Tuning a nanobody against a four-helix bundle

A glutamate stands out on one helix of this site, its charged side chain set among leucines, histidines and a valine. It belongs to the target, a PA2169 family four-helix-bundle protein from a Gammaproteobacteria bacterium. The binder is a nanobody, numbered sequentially along its chain. All structures and binding outcomes here are computed predictions, not laboratory measurements.

Target: MLLNDAQIALNDVLVNIKDAADHYDDAAGMLEPDATAALFRELAQQRRDIADELESHIRNLGGLPRNADGDRETVARLLARLKATLSADKRIELLTEREHVEGGIDTMIATALRQDLPADTRDYLQQVRADIEIARQRLAEAKTLPS

Starting nanobody: EVQLVESGGGLVQPGGSLRLSCAASGRTSLIFGMAWFRQAPGQEREFVAGINWDGSITLYADSVRGRFTNSRDNSKNTLYLQMNSLRAEDTAVYYCAASPLFSWLFLNLEDLYGYWGQGTLVTVSS

A model of the two together, with the target as the first chain:
Amino acid sequence: MLLNDAQIALNDVLVNIKDAADHYDDAAGMLEPDATAALFRELAQQRRDIADELESHIRNLGGLPRNADGDRETVARLLARLKATLSADKRIELLTEREHVEGGIDTMIATALRQDLPADTRDYLQQVRADIEIARQRLAEAKTLPS
Amino acid sequence: EVQLVESGGGLVQPGGSLRLSCAASGRTSLIFGMAWFRQAPGQEREFVAGINWDGSITLYADSVRGRFTNSRDNSKNTLYLQMNSLRAEDTAVYYCAASPLFSWLFLNLEDLYGYWGQGTLVTVSS
Repeated sequence: MLLNDAQIALNDVLVNIKDAADHYDDAAGMLEPDATAALFRELAQQRRDIADELESHIRNLGGLPRNADGDRETVARLLARLKATLSADKRIELLTEREHVEGGIDTMIATALRQDLPADTRDYLQQVRADIEIARQRLAEAKTLPS
Repeated sequence: EVQLVESGGGLVQPGGSLRLSCAASGRTSLIFGMAWFRQAPGQEREFVAGINWDGSITLYADSVRGRFTNSRDNSKNTLYLQMNSLRAEDTAVYYCAASPLFSWLFLNLEDLYGYWGQGTLVTVSS
């Protein structure tokens, strides 16, 4: 049953990475166009690229990649209302929130690495962990810079 | 596509306890933050308690802190509100709310929530 457990673990990682991409775009949408918003959109694209590659690994294990679920119409309406309601820059809080989420994904990857995985998949997950650490460092550094 | 149904309301004496439940159904993978709001007659709806997607962060209105406990069971897609030491001023219709928007930062803001239940009445009276 180890292969099925591995597919489940990889799909949990995949869905969280796809969610993170969308949530980075949402966070950017709450900000005025600035360096932090640009960072969020760059990290969103990096998460989409990671998701695309991870889908290939899942297919090679005989699994079906899962899609993230979302109500993008409702989210867009809520973001507009929140942006209109918020009077203060929430840049630091959004950076802190994203930093926490990256740490959660790293933990999920560590759990997936306990499964019996092909060597190329294991190597790729280690690369994703390195990319996550770089993202966390960039998010932390952004908190110390002017907006 | 997401439906929320509250239960557990009723009549209770001051100092008593009630536990409210909110069962989520439909596309429950869309739900991140959840909250309880309440509305007394003639009053604006007010925030009571909020909780993020994994339950790691809970926020309470000052008027209920220490008396109410908000929790969620994602395996059952259910939000709970344990209300202890109830007071007459807790009398209200209690609404469950949920958001498809990922955030822990705005749990107390009504504008975060896109899905709402119909409410359950809590009456605290001798």

Each step mutates the template, the best design so far, and is compared with it. Mutated residues belong to the binder, and the partners they touch belong to the target.

Problem 1. In CDR3, Phe102 rests against the target's His23 and Val101, while Tyr113 grazes Leu78. What follows from phenylalanine 102 to isoleucine with tyrosine 113 to phenylalanine?

Solution. The variant scores far below the template and cannot be placed reliably. Both mutations leave hydrophobic side chains, so preserving that character alone seems insufficient.

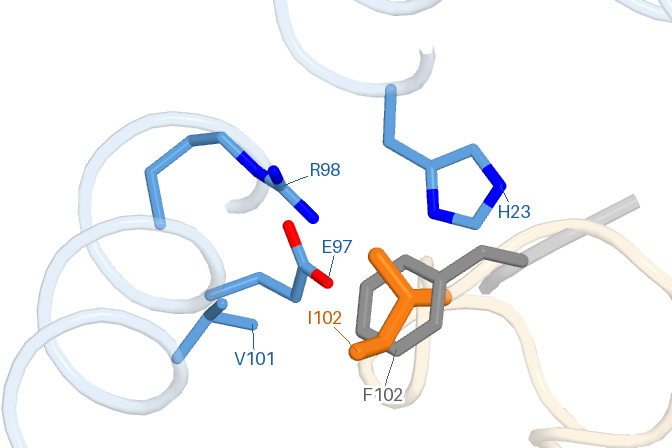
Isoleucine replaces Phe102 near target His23 and Val101, with the old side chain gray, the new one orange and target residues blue. Dashes in these pictures mark polar contacts in a single prediction; the discussion ignores those that don't recur across predictions.

Problem 2. In CDR3, Leu101 lies against Val75 and Leu79, and Ser103 brushes Glu97. How do leucine 101 to threonine and serine 103 to lysine fare?

Solution. Predicted affinity is far lower, and the binding position becomes uncertain. Threonine may cover the hydrophobic patch poorly, or lysine may be too long.

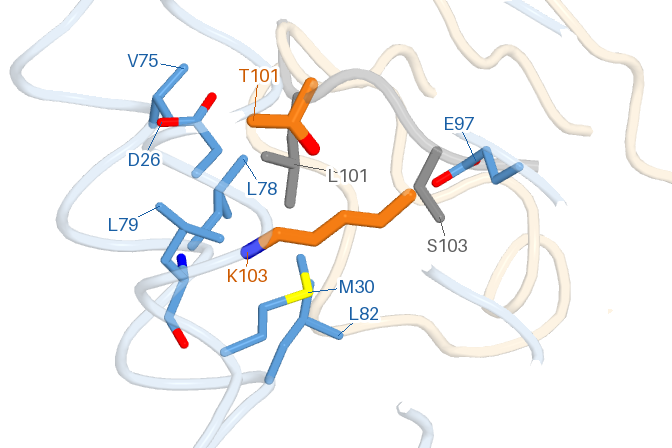
Leu101 to threonine and Ser103 to lysine, with target Val75, Leu79 and Glu97.

Problem 3. Phe32 in CDR1 meets His23, and Ser103 lightly touches Glu97. What about phenylalanine 32 to methionine with serine 103 to leucine?

Solution. This pair is predicted to bind worse. The nanobody shifts, and neither new residue keeps a lasting contact. Binder Leu112 reaches target Leu82, but binder Ser29 and Phe102 lose their partners. Losing the ring beside His23 may contribute.

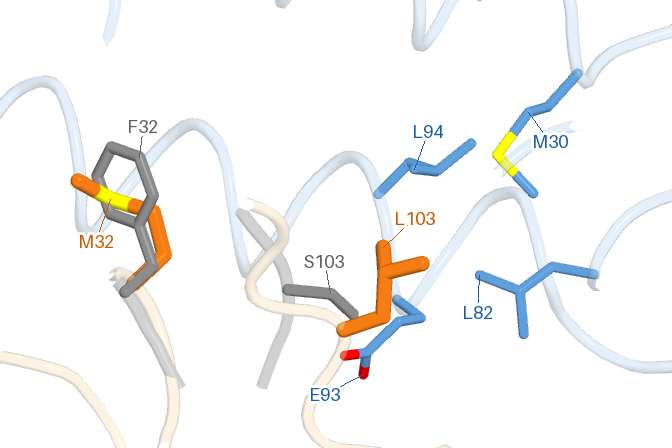
Ser103 to leucine and Phe32 to methionine, with target Met30, Leu82 and Leu94.

Problem 4. Phe102 contacts His23 and Val101. Asp111, also in CDR3, leans on Arg81 and Leu82 and hydrogen-bonds to Thr85. What do phenylalanine 102 to tyrosine and aspartate 111 to glycine do?

Solution. Predicted affinity decreases. Tyrosine keeps the same partners, whereas glycine loses the hydrogen bond and only skims the helix, making it the likelier cause.

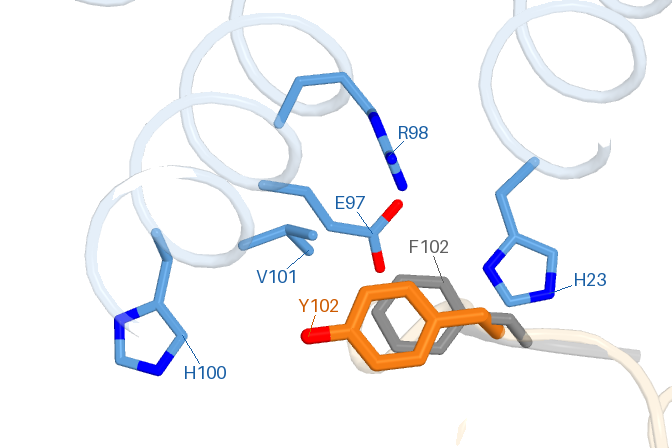
Phe102 to tyrosine, with target His23 and Val101.

Problem 5. Leu30 in CDR1 covers the target loop of Asp69, Gly70 and Asp71. Trp104 in CDR3 lies against Glu97, with a backbone hydrogen bond to it. How do leucine 30 to glycine and tryptophan 104 to phenylalanine compare?

Solution. Predicted affinity is about unchanged, and the template stays. Glycine lets go of the loop, while phenylalanine retains the Glu97 contacts and adds His100. Binder Phe32 reaches target Asp19, and binder Leu105 forms a backbone bond to Glu97. Gains and losses may cancel.

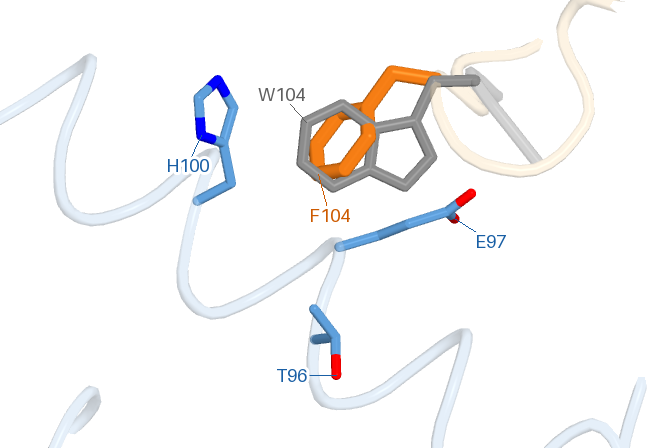
Trp104 to phenylalanine, with target Glu97 and His100.

Problem 6. Ser29 in CDR1 hydrogen-bonds to Asp69, and Leu30 covers that loop. Pro100 in CDR3 sits against Thr74, Val75 and Leu78, and Phe102 against His23 and Val101. What comes of serine 29 to histidine, leucine 30 to lysine, proline 100 to leucine and phenylalanine 102 to glutamate?

Solution. The design scores far below the template, with no dependable placement. Removing proline may loosen CDR3, and glutamate brings negative charge to an acid-rich surface, but the effects cannot be separated.

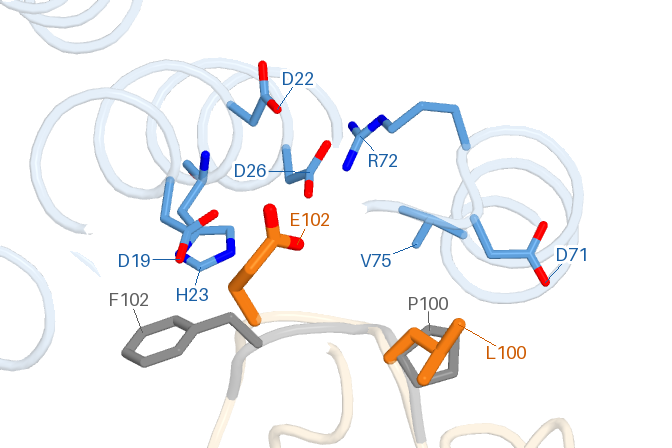
Phe102 to glutamate and Pro100 to leucine, with target His23, Asp26 and Val75.

Problem 7. Ser29 bonds to Asp69, and Asp111 to Thr85 beside Arg81. What happens with serine 29 to histidine and aspartate 111 to leucine?

Solution. Predicted affinity falls sharply, leaving the complex poorly defined. Leucine can neither replace aspartate's hydrogen bond nor complement the arginine, and histidine may crowd the loop.

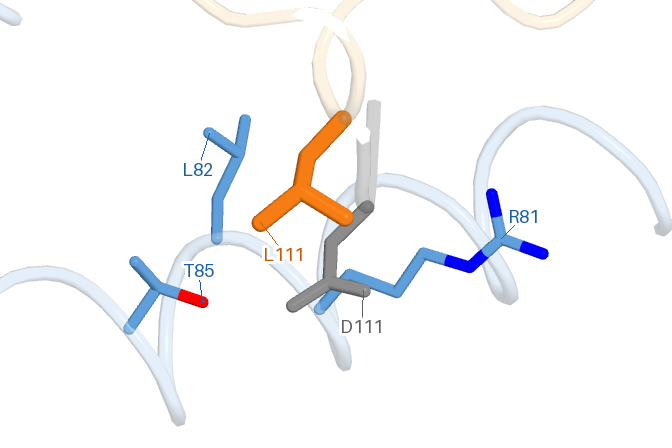
Asp111 to leucine, with target Arg81, Leu82 and Thr85.

Problem 8. Phe106 in CDR3 nestles among Met30, Leu86 and Lys90, and Asp111 adjoins Arg81, Leu82 and Thr85. How do phenylalanine 106 to tyrosine and aspartate 111 to isoleucine perform?

Solution. They are predicted to bind far worse, and no trustworthy arrangement emerges. A hydroxyl enters largely greasy surroundings while a charge leaves polar ones, and either could be costly.

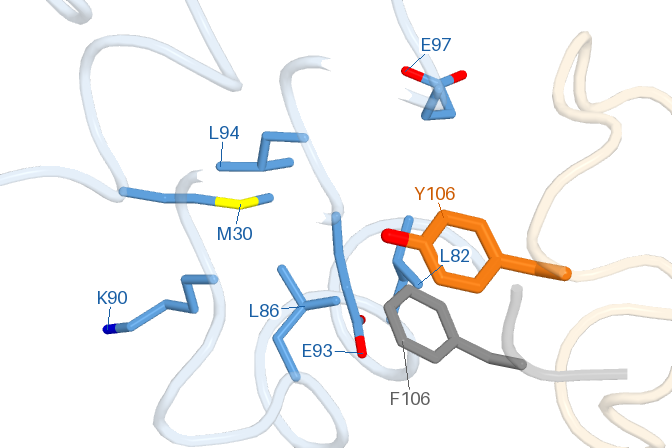
Phe106 to tyrosine, with target Met30, Leu86 and Lys90.

Problem 9. Phe32 touches His23, and Pro100 touches Thr74, Val75 and Leu78. What results from phenylalanine 32 to tyrosine with proline 100 to asparagine?

Solution. This variant scores far below the template, its position unresolved. Asparagine is flexible and polar where proline offers a rigid, nonpolar ring, though the tyrosine may also matter.

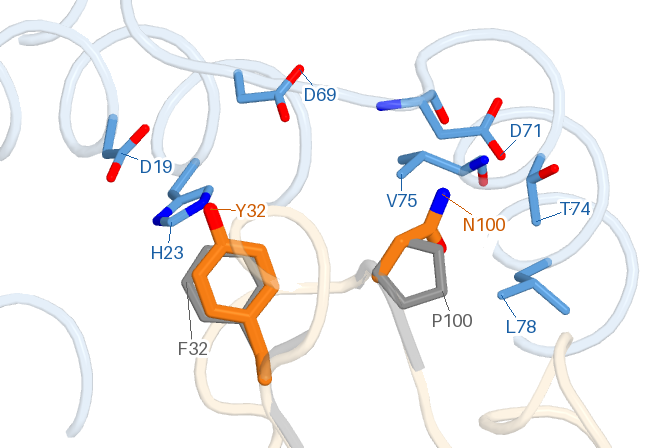
Pro100 to asparagine and Phe32 to tyrosine, with target His23, Val75 and Leu78.

Problem 10. Leu30 covers the Asp69 loop. In CDR3, Leu109 contacts Leu82, Asp111 bonds to Thr85, and Gly114 skims Thr74 and Leu78. What follows from leucine 30 to serine, leucine 109 to asparagine, aspartate 111 to glutamate and glycine 114 to alanine?

Solution. Predicted affinity increases, and this becomes the template. Ser30 touches Gly70, Asn109 and Ala114 make only faint contact, and Glu111 trades the Thr85 bond for a backbone hydrogen bond with Arg81. Binder Arg27 and Pro100 gain target Asp71, and binder Asp54 bonds to target His100. Keeping an acid near Arg81 may help, but no mutation earns the credit alone.

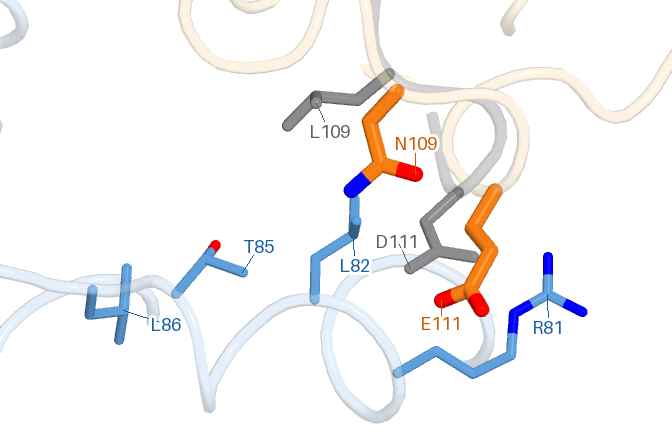
Asp111 to glutamate and Leu109 to asparagine, with target Arg81, Leu82 and Thr85.

Problem 11. Ser29 bonds to Asp69, and Ser30 touches Gly70. In CDR3, Leu101 now meets Met30 and Leu79, and Leu105 meets Lys90, Glu93 and Leu94. What about serine 29 to tyrosine, serine 30 to tyrosine, leucine 101 to phenylalanine and leucine 105 to isoleucine?

Solution. Predicted affinity is much lower, and the nanobody finds no convincing position. The added rings may overfill the interface.

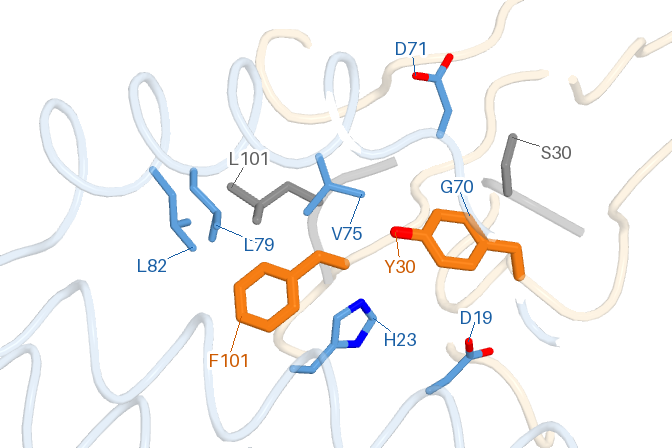
Leu101 to phenylalanine and Ser30 to tyrosine, with target Gly70, Val75 and Leu79.

Problem 12. Ser103 brushes Met30, Leu94 and Glu97, while Glu110 in CDR3 has no regular partner. How do serine 103 to threonine and glutamate 110 to aspartate fare?

Solution. The pair scores above the template and replaces it. Thr103 hydrogen-bonds to Glu97, while Asp110 stays unengaged. Binder Ser56 bonds to target His100, binder Phe102 exchanges Val101 for Asp26 and Ala27, and binder Leu101 leaves Met30. Threonine's branch plausibly steadies its hydroxyl toward the carboxylate, without the length of lysine or leucine.

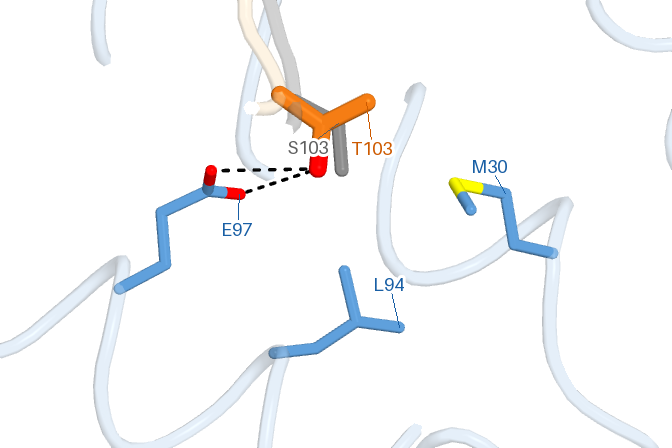
Ser103 to threonine, with target Met30, Leu94 and Glu97.

Problem 13. Arg27 in CDR1 forms salt bridges with Asp69 and Asp71. In CDR3, Ser99 grazes Leu78, Pro100 spans Asp71 to Leu78, and Phe102 contacts His23, Asp26, Ala27 and Glu97. What comes of arginine 27 to leucine, serine 99 to tyrosine, proline 100 to alanine and phenylalanine 102 to asparagine?

Solution. The variant is predicted to bind far worse and cannot be located with confidence. Losing both the charge pairing and proline's rigidity is a plausible cause.

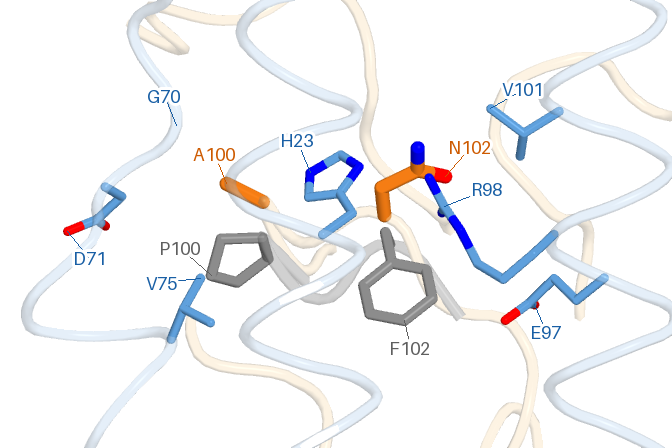
Phe102 to asparagine and Pro100 to alanine, with target His23, Val75 and Glu97.

Problem 14. Phe32 rests on His23. Trp104 contacts Glu97 and His100, with a backbone bond to the former. What do phenylalanine 32 to lysine and tryptophan 104 to phenylalanine do?

Solution. Predicted affinity is lower. Lys32 keeps His23 and forms a salt bridge with Asp19, but Phe104 hardly reaches Glu97. Binder Ser30, Asp54 and Leu105 also lose contacts. Since Phe104 was tolerated in step 5, lysine may be pulling the binder out of register.

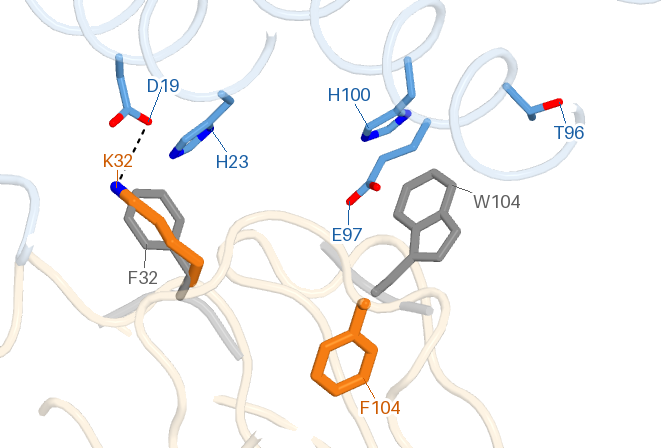
Trp104 to phenylalanine and Phe32 to lysine, with target Asp19, His23 and Glu97.

Problem 15. Ser29 hydrogen-bonds to Asp69, and Ser99 skims Leu78. How do serine 29 to tyrosine and serine 99 to asparagine compare?

Solution. They score below the template. Tyr29 touches Asp69 without bonding, and Asn99 has no stable partner. Binder Trp104 gains target Thr96, but binder Arg27 loses its salt bridge to Asp69, perhaps displaced by the bulky ring.

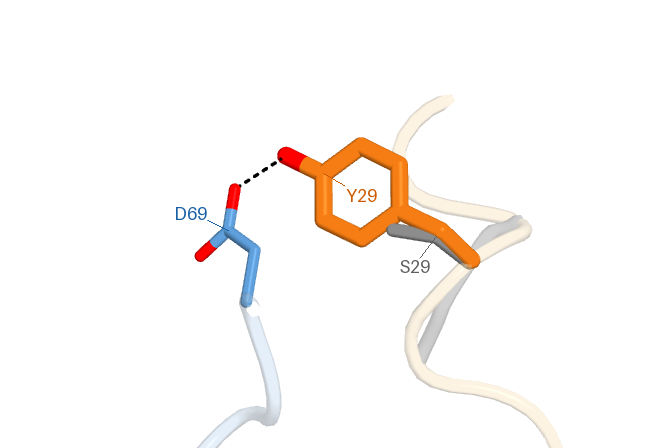
Ser29 to tyrosine, with target Asp69.

Problem 16. Ser29 bonds to Asp69, and Phe106 lies among Met30, Leu82, Leu86 and Lys90. What happens with serine 29 to asparagine and phenylalanine 106 to tryptophan?

Solution. The variant scores about level with the template, which is kept. Asn29 touches Asp69 without the hydrogen bond, and Trp106 retains the hydrophobic partners but not Lys90. Binder Trp104 gains target Thr96, while binder Leu112 leaves Leu78 and Leu82. The patch apparently accepts a larger ring.

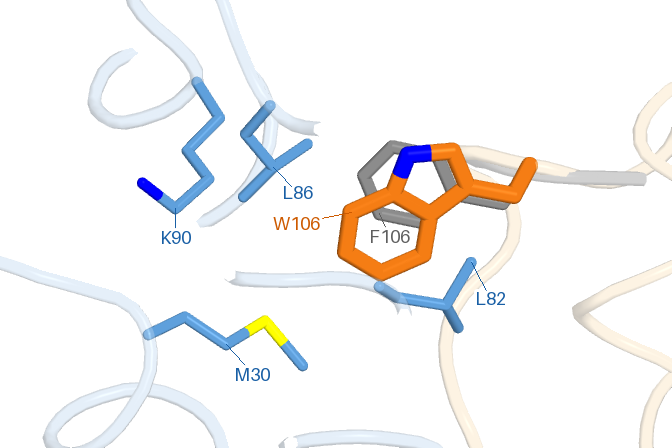
Phe106 to tryptophan, with target Met30, Leu82 and Leu86.

Problem 17. Phe102 contacts His23, Asp26, Ala27 and Glu97, and Trp104 contacts Glu97 and His100. What follows from phenylalanine 102 to glutamine with tryptophan 104 to phenylalanine?

Solution. Predicted affinity is higher, giving a new template. Gln102 stays against His23 and hydrogen-bonds to Arg98 through both side chain and backbone contacts. Phe104 lies on Thr96 and Glu97, keeping the backbone bond. Binder Leu101 gains target Asp26, and Ala114 settles on target Leu78, while binder Leu101 and Leu112 lose leucine contacts. Glutamine may combine reach, which asparagine lacks, with neutrality, which glutamate lacks, though its effect is not isolated.

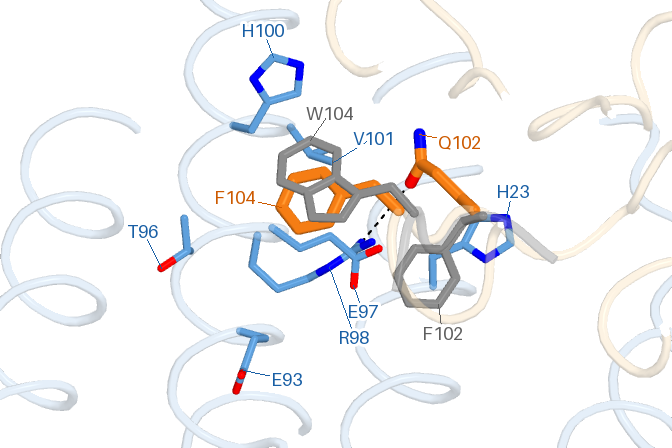
Phe102 to glutamine and Trp104 to phenylalanine, with target His23, Glu97 and Arg98.

The design from step 17 is the best overall. It carries the mutations of steps 10, 12 and 17, has a confidently modelled interface, and is predicted to bind far better than the start.

Final nanobody: EVQLVESGGGLVQPGGSLRLSCAASGRTSSIFGMAWFRQAPGQEREFVAGINWDGSITLYADSVRGRFTNSRDNSKNTLYLQMNSLRAEDTAVYYCAASPLQTFLFLNNDELYAYWGQGTLVTVSS

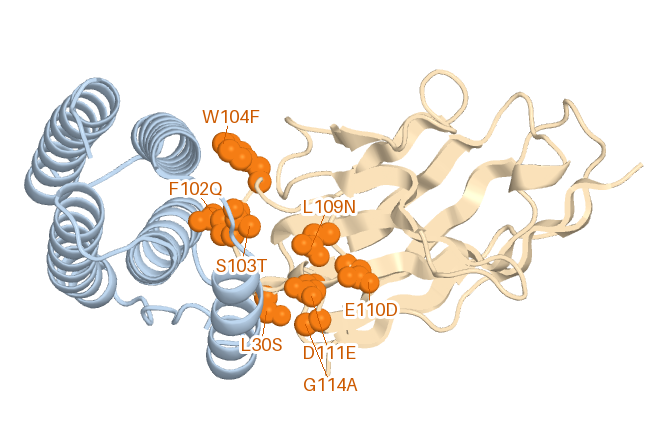
The final complex, with the target pale blue, the binder pale orange and side chains that differ from the start as orange spheres.

The predictions favor a CDR3 that gives the target's Glu97 and Arg98 neutral hydrogen-bonding partners: glutamine at binder position 102 and threonine at 103, followed by an aromatic residue at 104. The target's hydrophobic stretch from Val75 to Leu86 suits binder Pro100, Leu101 and phenylalanine or tryptophan at 106. Binder Leu105 covers target Leu94, and an acid at binder position 111 suits target Arg81. In CDR1, the predictions favor Arg27 and small residues at 29 and 30 facing the target's acidic loop, with Phe32 against target His23.

They discourage replacing binder Pro100, Leu101 or Phe32, putting hydrophobic side chains or glycine at 111, lengthening 103, and crowding the acidic loop with rings. Every step combines mutations, so these preferences remain inferences.